# Designing a nanobody against the DNA end protector protein

The target is the DNA end protector protein (T4 gp02-like).

Target sequence: MDSLKLVKNLIKTKSVEKGQILKPGNLVIFKYNPKDTSVKYDRTPLCLVLRKSKSYTLGINFHWCPIPMRKMLLNAIFRLNKKNIKENKPLDIDWYRIKPMLKKFGFFPIIRLYINSRIYRRAVKIPNENMKQIIETKTETFIGVSAEALYKKALRDSKVSSKSKK

Starting nanobody, numbered sequentially: EVQLVESGGGLVQPGGSLRLSCAASGRTISTYSMGWFRQAPGQEREFVALIYSSGGNTDYSDSAKGRFTISRDNAKNTVYLQMNSLKPEDTGVYFCAAFRGGPGEALYWGQGTQVTVSS

Co-folded model of the target and the binder:
């Protein structure tokens, strides 16, 4: 089953109330009503959740994340969470433990804050058995723009102050 | 480097109002998205309000909608949070945050200003 067909099927058959699945470590597809036109790329992000609070969610939109970076991140997380993966439970992500690695390996430009009230009420968690296929699918397949182009733009935007001359 | 300094906190009775200010120095904030977050003792810092770098669009937490207004004055390099109809649940330290390239992990945080809502 190709990845677009798989995603449509998951949305149709496995969508639940977002509060059940917006948890650290889950890879979630949700619809988002953004207001920030400076970084607006898609309305259906493929988001790895990093932190969840009452009013917002921090995550990495994998549509902006080149495939080698997705694999590196998930491999590190999966090694620490083999039991939870087998049981299809949320991964245990300790923010203090993962944050230095995220910074060192260039993830900070693609960490995004999502306002919870702007996330549509229903969303879908990618089942662990579908993770490999989904994370290995080029962003172009989903939204027609490469992850590399989006990542480079995010990186440039995050470094504008360091590139500015006095 | 951007330094953010919050002010305007204090003690206020339920139903009262406060206006918080966040003065930025070092760089202009006109190209940053700016936000207010708050933290009650023993709790994680939570989102309150956001004003985007483009177009002046705003977003609010559910608890802030209809009561709080975020605004900016780029000429003064300052962001404001007008807080009306204050409740005891609004008690906490309020932090200003600056974001580049859209809201994500904040690039800069202020030191915070205490707001206490108590009869």
């Amino acid at each position: 089953m190709d990845s677009l067909k798989l995603v449509k099927n998951l949305i149709k058959t496995k969508s639940v109330e977002k509060g059940q699945i917006l948890k650290p470590g889950n890879l979630v597809i949700f619809k988002y009503n953004p207001k920030d036109t400076s970084v607006k790329y898609d309305r259906t992000p493929l988001c790895l959740v990093l932190r969840k609070s009452k009013s917002y969610t921090l995550g990495i939109n994998f549509h902006w994340c080149p495939i080698p970076m997705r694999k590196m991140l998930l491999n590190a997380i999966f090694r620490l969470n083999k039991k939870n993966i087998k049981e299809n439970k949320p991964l245990d992500i300790d923010w203090y433990r993962i944050k230095p690695m995220l910074k060192k390996f260039g993830f900070f430009p693609i960490i995004r804050l999502y306002i919870n009230s702007r996330i549509y009420r229903r969303a879908v968690k990618i089942p662990n058995e579908n993770m490999k296929q989904i994370i290995e699918t080029k962003t172009e397949t989903f939204i027609g723009v490469s992850a590399e182009a989006l990542y480079k733009k995010a990186l440039r935007d995050s470094k504008v102050s360091s590139k500015s001359k006095k | 480097e951007v330094q953010l300094v919050e002010s305007g906190g204090g003690l206020v009775q339920p139903g009262g109002s406060l206006r918080l200010s966040c003065a930025a120095s070092g760089r202009t904030i006109s190209t940053y998205s700016m936000g207010w977050f708050r933290q009650a003792p023993g709790q994680e810092r939570e989102f309150v309000a956001l004003i985007y770098s483009s177009g002046g669009n705003t977003d609010y937490s559910d608890s802030a909608k209809g009561r709080f207004t975020i605004s900016r004055d780029n000429a003064k390099n300052t962001v404001y949070l007008q807080m009306n109809s204050l409740k005891p649940e609004d008690t906490g330290v309020y932090f200003c945050a600056a974001f580049r390239g859209g809201p994500g992990e904040a690039l800069y945080w202020g030191q915070g200003t205490q707001v206490t809502v108590s009869s």

Every structure and binding verdict here comes from computation rather than experiment.

## The three CDR loops

What happens when R27W, S54R and G104P place one replacement in each of the binder's CDRs?

The mutant ranks far worse than its parent, the starting design. In the parent, Arg27 rests on target Ser161, Ser54 grazes target Asp36 and Ser38, and Gly104 skims target Leu58, Ile111, Arg112 and Leu113. The mutant cannot be placed reliably, so there are no new contacts to compare.

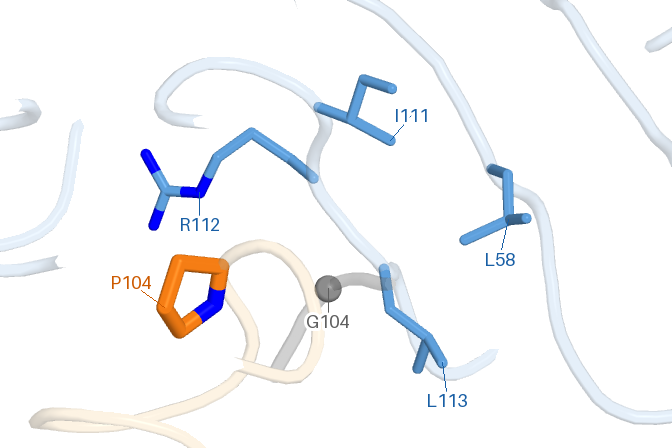
G104P beside target Leu58, Ile111, Arg112 and Leu113, with the old side chain gray, the new one orange and the target's residues blue. Each close-up shows one of several predicted models, with close polar atoms joined by dashes; the text goes by what most predictions agree on, which may be fewer bonds.

How do Y52R and T58D fare in CDR2?

They are predicted to weaken binding greatly. The parent's Tyr52 lies against target Asp36, and its Thr58 backbone hydrogen-bonds to target Lys35. The new charges look complementary to those partners, yet no dependable pose emerges.

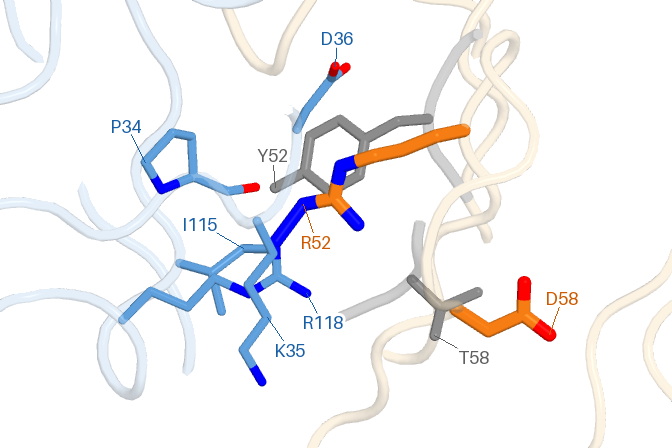
Y52R and T58D near target Lys35, Asp36 and Arg118.

What follows from T31D in CDR1, N57S in CDR2 and G102Y in CDR3?

This mutant ranks better and becomes the parent. Binder position 31 has no stable contact either way, and Ser57 gives up a hydrogen bond to the backbone of target Lys35. Where Gly102 only brushes target Arg112, Tyr102 packs against target Val39, Tyr41, Trp64 and Arg112. The ring's broad surface plausibly supplies the gain, though this mutant does not isolate it.

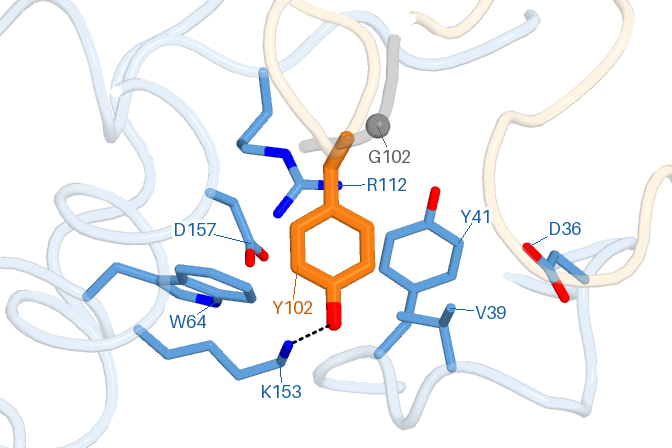
G102Y among target Val39, Tyr41, Trp64 and Arg112.

## CDR3 and its pairings with CDR2

How does the new parent respond to R100Y and G104S in CDR3?

The pair is expected to hurt badly. Arg100 leans on target Ser158, whereas Tyr100 contacts target Asp157 and Ser158 and hydrogen-bonds to their backbones. However, Ser104 makes only glancing contacts, and the pose shifts, separating binder Tyr102 from target Arg112 and framework Glu44 from its salt-bridge partner, target Arg51. Those losses may outweigh the local gain.

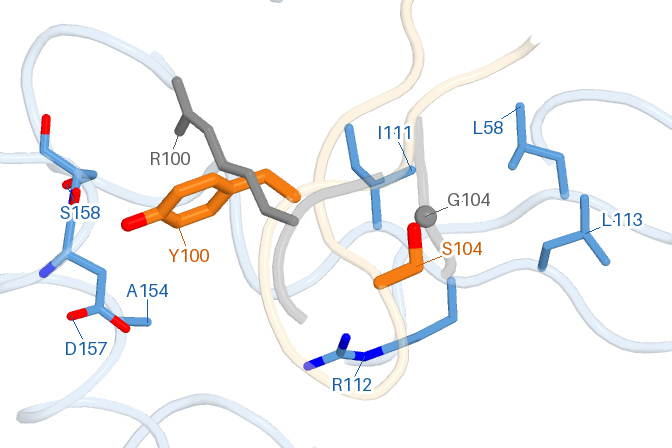
R100Y and G104S with target Ile111, Arg112, Asp157 and Ser158.

Where do Y52M and S54G in CDR2, together with G101N in CDR3, leave the design?

It is far inferior by the score. In the parent, Tyr52 covers target Lys35 and Asp36, Ser54 hydrogen-bonds to that aspartate, and Gly101 grazes target Asp157. Removing the ring and hydroxyl may loosen CDR2's hold, but the mutant has no trustworthy pose to confirm this.

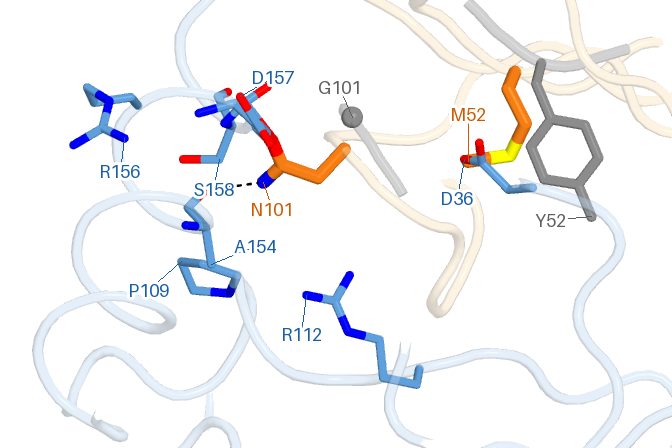
G101N and Y52M near target Asp36, Asp157 and Ser158.

What does G104P do alone?

It ranks far worse, with no reliable placement. The parent's Gly104 lies just against target Ile111 and the strand residues Leu58, Arg112 and Leu113. Proline adds bulk and restricts the backbone, and either could disturb such a close approach.

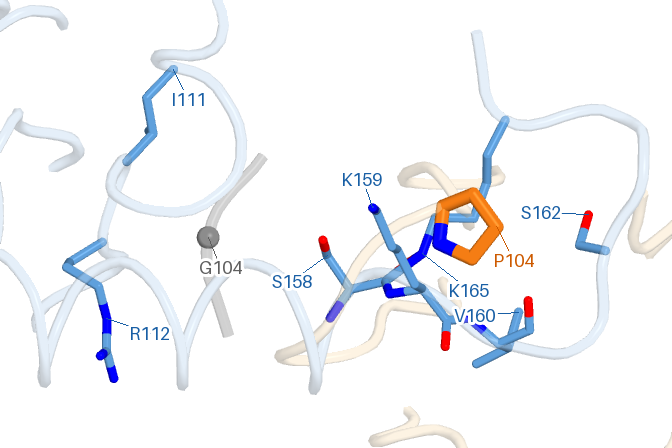
G104P laid onto the parent's pose, near target Ile111 and Arg112.

And G104D, which puts a charge at the same CDR3 position?

Predicted binding weakens sharply. Asp104 trades glycine's light contacts for a salt bridge with target Lys99, but the binder moves. Its Glu44, Tyr52 and Asp59 lose contact with target Arg51, Asp36 and Ile115, respectively. The original pose apparently leaves little room for a side chain here.

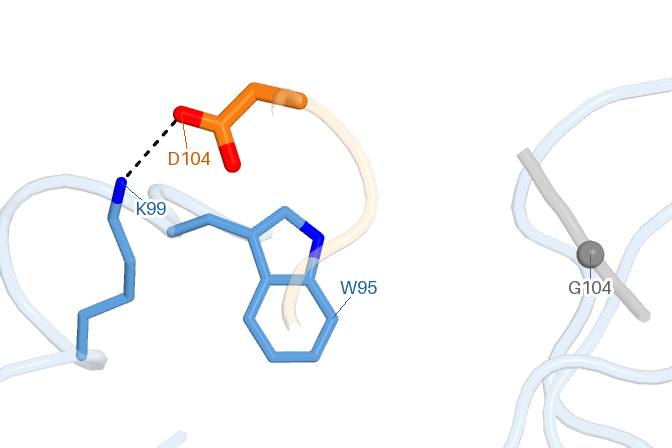
G104D with target Trp95 and Lys99, the parent laid onto the new pose.

What comes of combining Y52R and S57M in CDR2 with R100Y in CDR3?

The combination ranks far worse. Arg52 forms a salt bridge with target Asp36 but lacks tyrosine's packing against target Lys35. Met57 reaches both residues, unlike serine, and Tyr100 adds target Val160 while keeping target Ser158. These reasonable-looking contacts do not explain the drop.

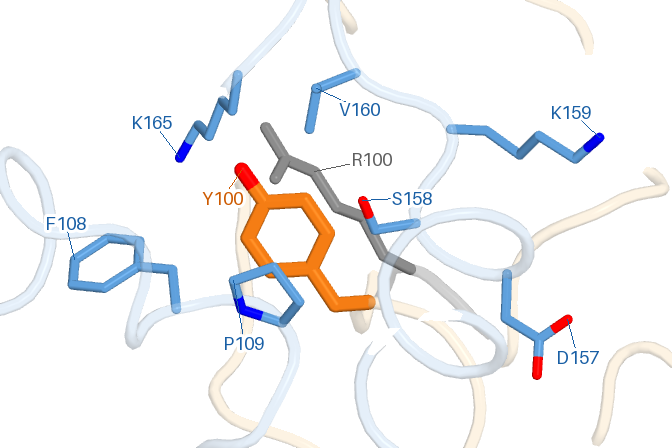
R100Y beside target Asp157, Ser158 and Val160.

Do Y52W in CDR2, with Y102G and G104L in CDR3, help or hurt?

They are expected to hurt severely, and no credible pose results. Tryptophan enlarges the ring beside target Lys35 and Asp36, Gly102 removes the ring against target Val39, Tyr41, Trp64 and Arg112, and Leu104 adds bulk near target Leu113. Any of these could contribute.

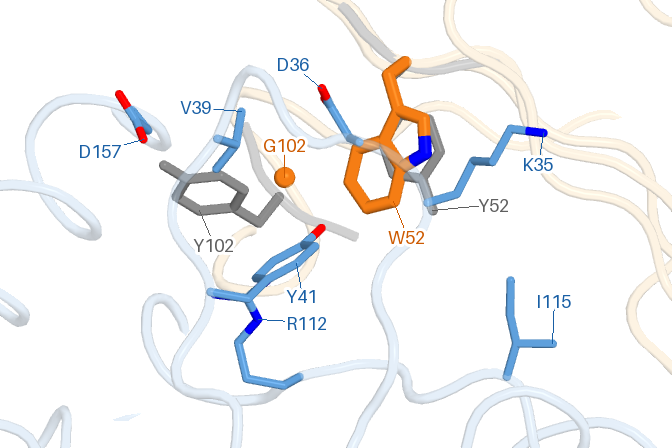
Y52W and Y102G laid onto the parent's pose, with target Lys35, Asp36, Val39 and Arg112.

## Around target Lys35, Arg112 and Arg118

What is the effect of D59T in CDR2?

The mutant is inferior by the score. Binder Asp59 packs against target Lys35, Ile115 and Arg118 and forms a salt bridge with the arginine, while Thr59 keeps only the isoleucine contact. Binder Lys65 now sits near target Arg118, bringing positive charges together, and the bridge from binder Glu44 to target Arg51 disappears. This basic patch seems to prefer an acidic partner.

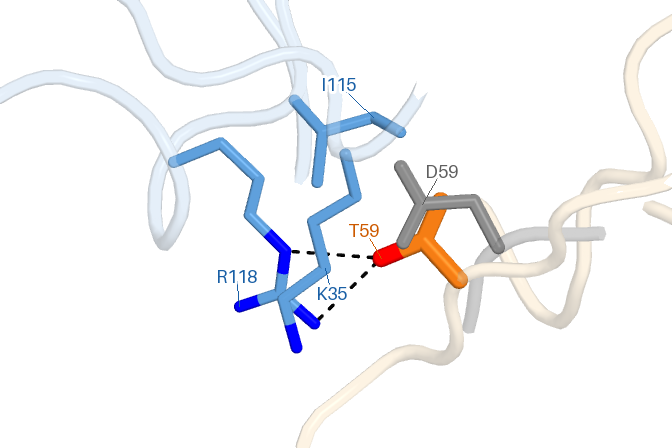
D59T facing target Lys35, Ile115 and Arg118.

How do the CDR3 replacements Y102K and G104L compare with the parent?

They rank far worse, leaving the pose uncertain. Lysine replaces the aromatic packing with a positive charge that target Arg112 could repel, while leucine may crowd the strand residues that glycine only skims. Their effects cannot be separated.

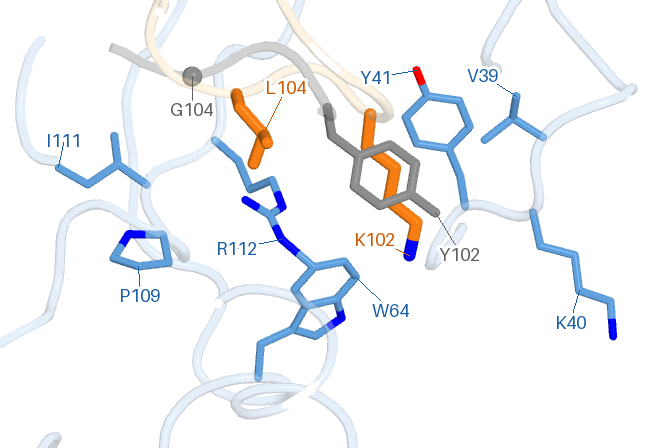
Y102K and G104L near target Val39, Trp64, Ile111 and Arg112.

What if S57N returns this CDR2 position to asparagine?

It is predicted to strengthen binding, and the mutant becomes the parent. Ser57 has no lasting contact, whereas the longer amide of Asn57 hydrogen-bonds to the backbone of target Lys35. Binder Arg100 also gains a hydrogen bond to the backbone of target Lys159 and packing against target Val160. The earlier gain with T31D and G102Y therefore seems to come despite N57S.

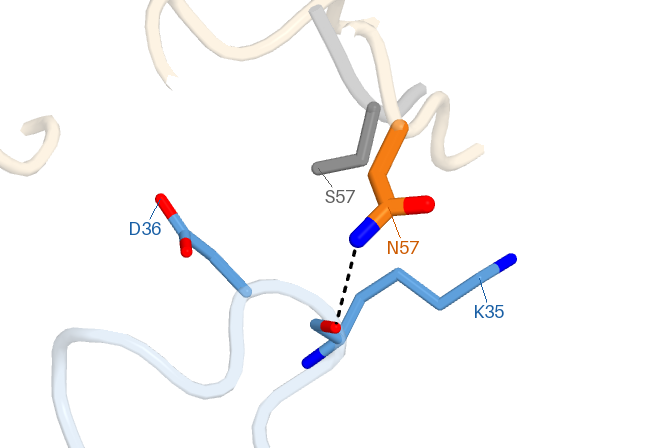
S57N beside target Lys35 and Asp36.

What results from D59Q in CDR2 with Y102G in CDR3?

The mutant is far inferior by the score. Neutral Gln59 hydrogen-bonds to the backbone of target Leu113 instead of pairing with target Arg118. Gly102 merely brushes target Ile111, where tyrosine rests on target Val39 and Arg112. The pose shifts, and binder Arg27, Glu44 and Arg100 lose contacts too, suggesting that one or both replaced residues help orient the nanobody.

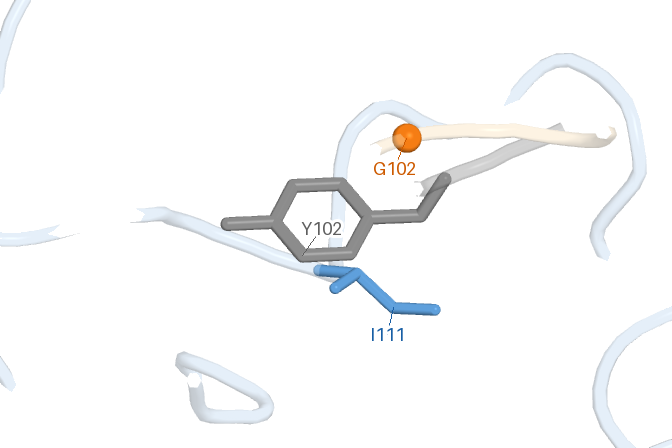
Y102G near target Ile111, the parent laid onto the new pose.

## Around target Trp95, Phe108 and Ile111

How do L50S in CDR2, plus G104V and E105D in CDR3, rank?

They rank far worse, without a dependable pose. The parent's Leu50 grazes target Ile115, and its Glu105 lies along target Trp95, Lys99, Phe108 and Ile111, forming a salt bridge with the lysine. The shorter aspartate may not span that surface, and branched Val104 may not fit where glycine approaches target Leu113.

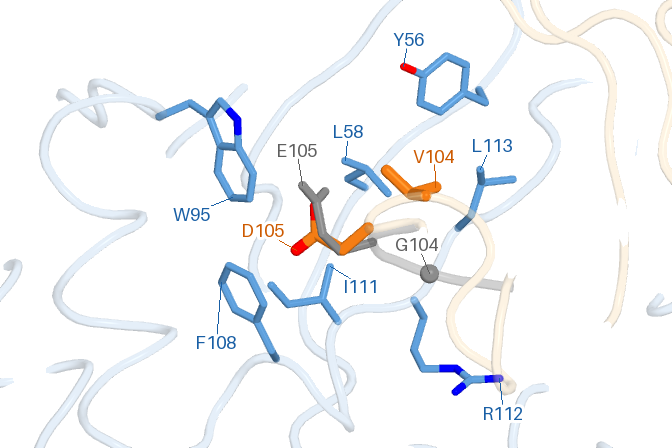
E105D and G104V laid onto the parent's pose, with target Trp95, Phe108, Ile111 and Leu113.

What about the neutral, polar CDR3 replacement G104N?

A large weakening of binding is predicted. Asn104 lightly touches target Phe108 and Ile111, leaving the strand residues that glycine approaches. Binder Phe47 gains contact with target Ser55, but binder Arg27, Glu44 and Glu46 lose target Val160, Arg51 and Ser53, respectively. Since asparagine tolerates some glycine-like backbone angles, size may be the main obstacle.

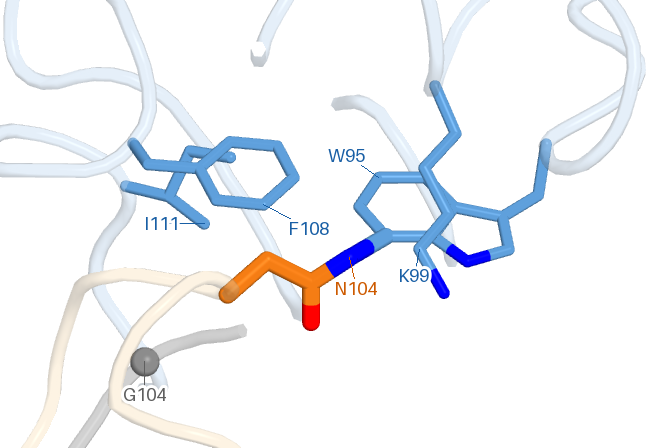
G104N near target Phe108 and Ile111, the parent laid onto the new pose.

What do D59E in CDR2 and E105I in CDR3 do together?

The mutant is superior by the score, and both replacements are kept. Glu59 retains aspartate's packing and its salt bridge with target Arg118, and adds a hydrogen bond to the backbone of target Lys35, while binder Thr58 loses its bond to that lysine. Ile105 gives up the bridge to target Lys99 but offers a nonpolar side chain to target Trp95, Phe108 and Ile111. Longer reach, a better hydrophobic match or both could explain the gain.

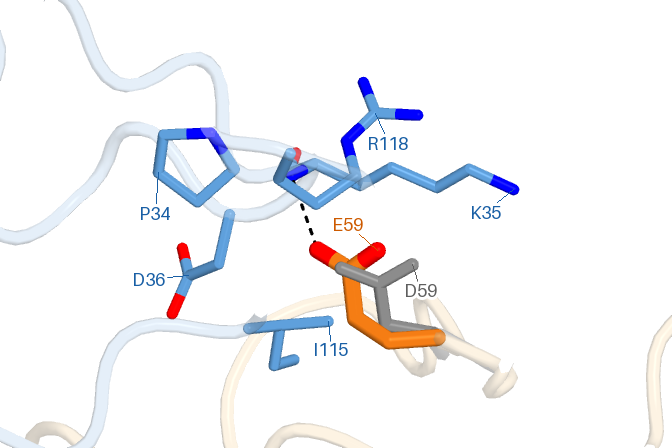
D59E with target Lys35, Ile115 and Arg118.

## The whole interface

That last mutant is the best overall. It carries T31D, D59E, G102Y and E105I, ranks far better than the start, and has a confidently predicted interface.

Final sequence: EVQLVESGGGLVQPGGSLRLSCAASGRTISDYSMGWFRQAPGQEREFVALIYSSGGNTEYSDSAKGRFTISRDNAKNTVYLQMNSLKPEDTGVYFCAAFRGYPGIALYWGQGTQVTVSS

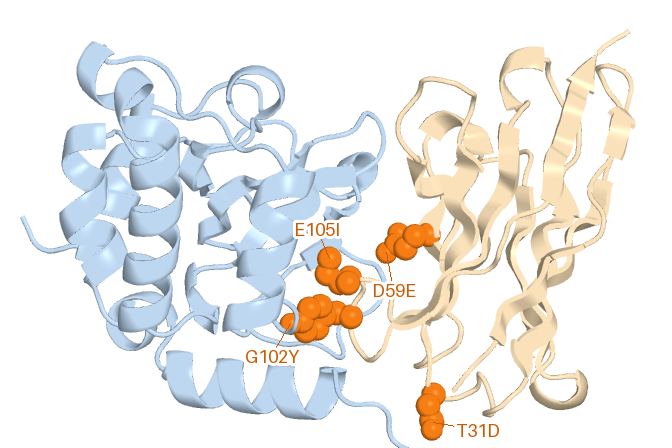
The final complex, with the target pale blue, the binder pale orange and side chains that differ from the start as orange spheres.

In CDR2, the predictions favor an acid at position 59 facing target Arg118, and asparagine at 57 bonding to the backbone of target Lys35. Binder Tyr52 and Ser54 hold the same target loop, although neither is tested alone. In the framework, Phe37 meets target Leu113, Phe47 meets target Tyr56 and Ile115, and Glu44 pairs with target Arg51.

In CDR3, the best-ranked design keeps Arg100 against target Asp157 and Ser158, and the Pro103 backbone bonded to target Arg112 and Leu113. It places an aromatic ring at 102 against target Val39, Trp64 and Arg112, and a hydrophobic side chain at 105 against target Trp95, Phe108 and Ile111. Support for those two choices comes only from combined replacements.

Above all, the predictions favor glycine at binder position 104, where every alternative tried, alone or in combination, ranks far worse. They also argue against neutralizing binder position 59, or gaining a local contact at the expense of the overall pose.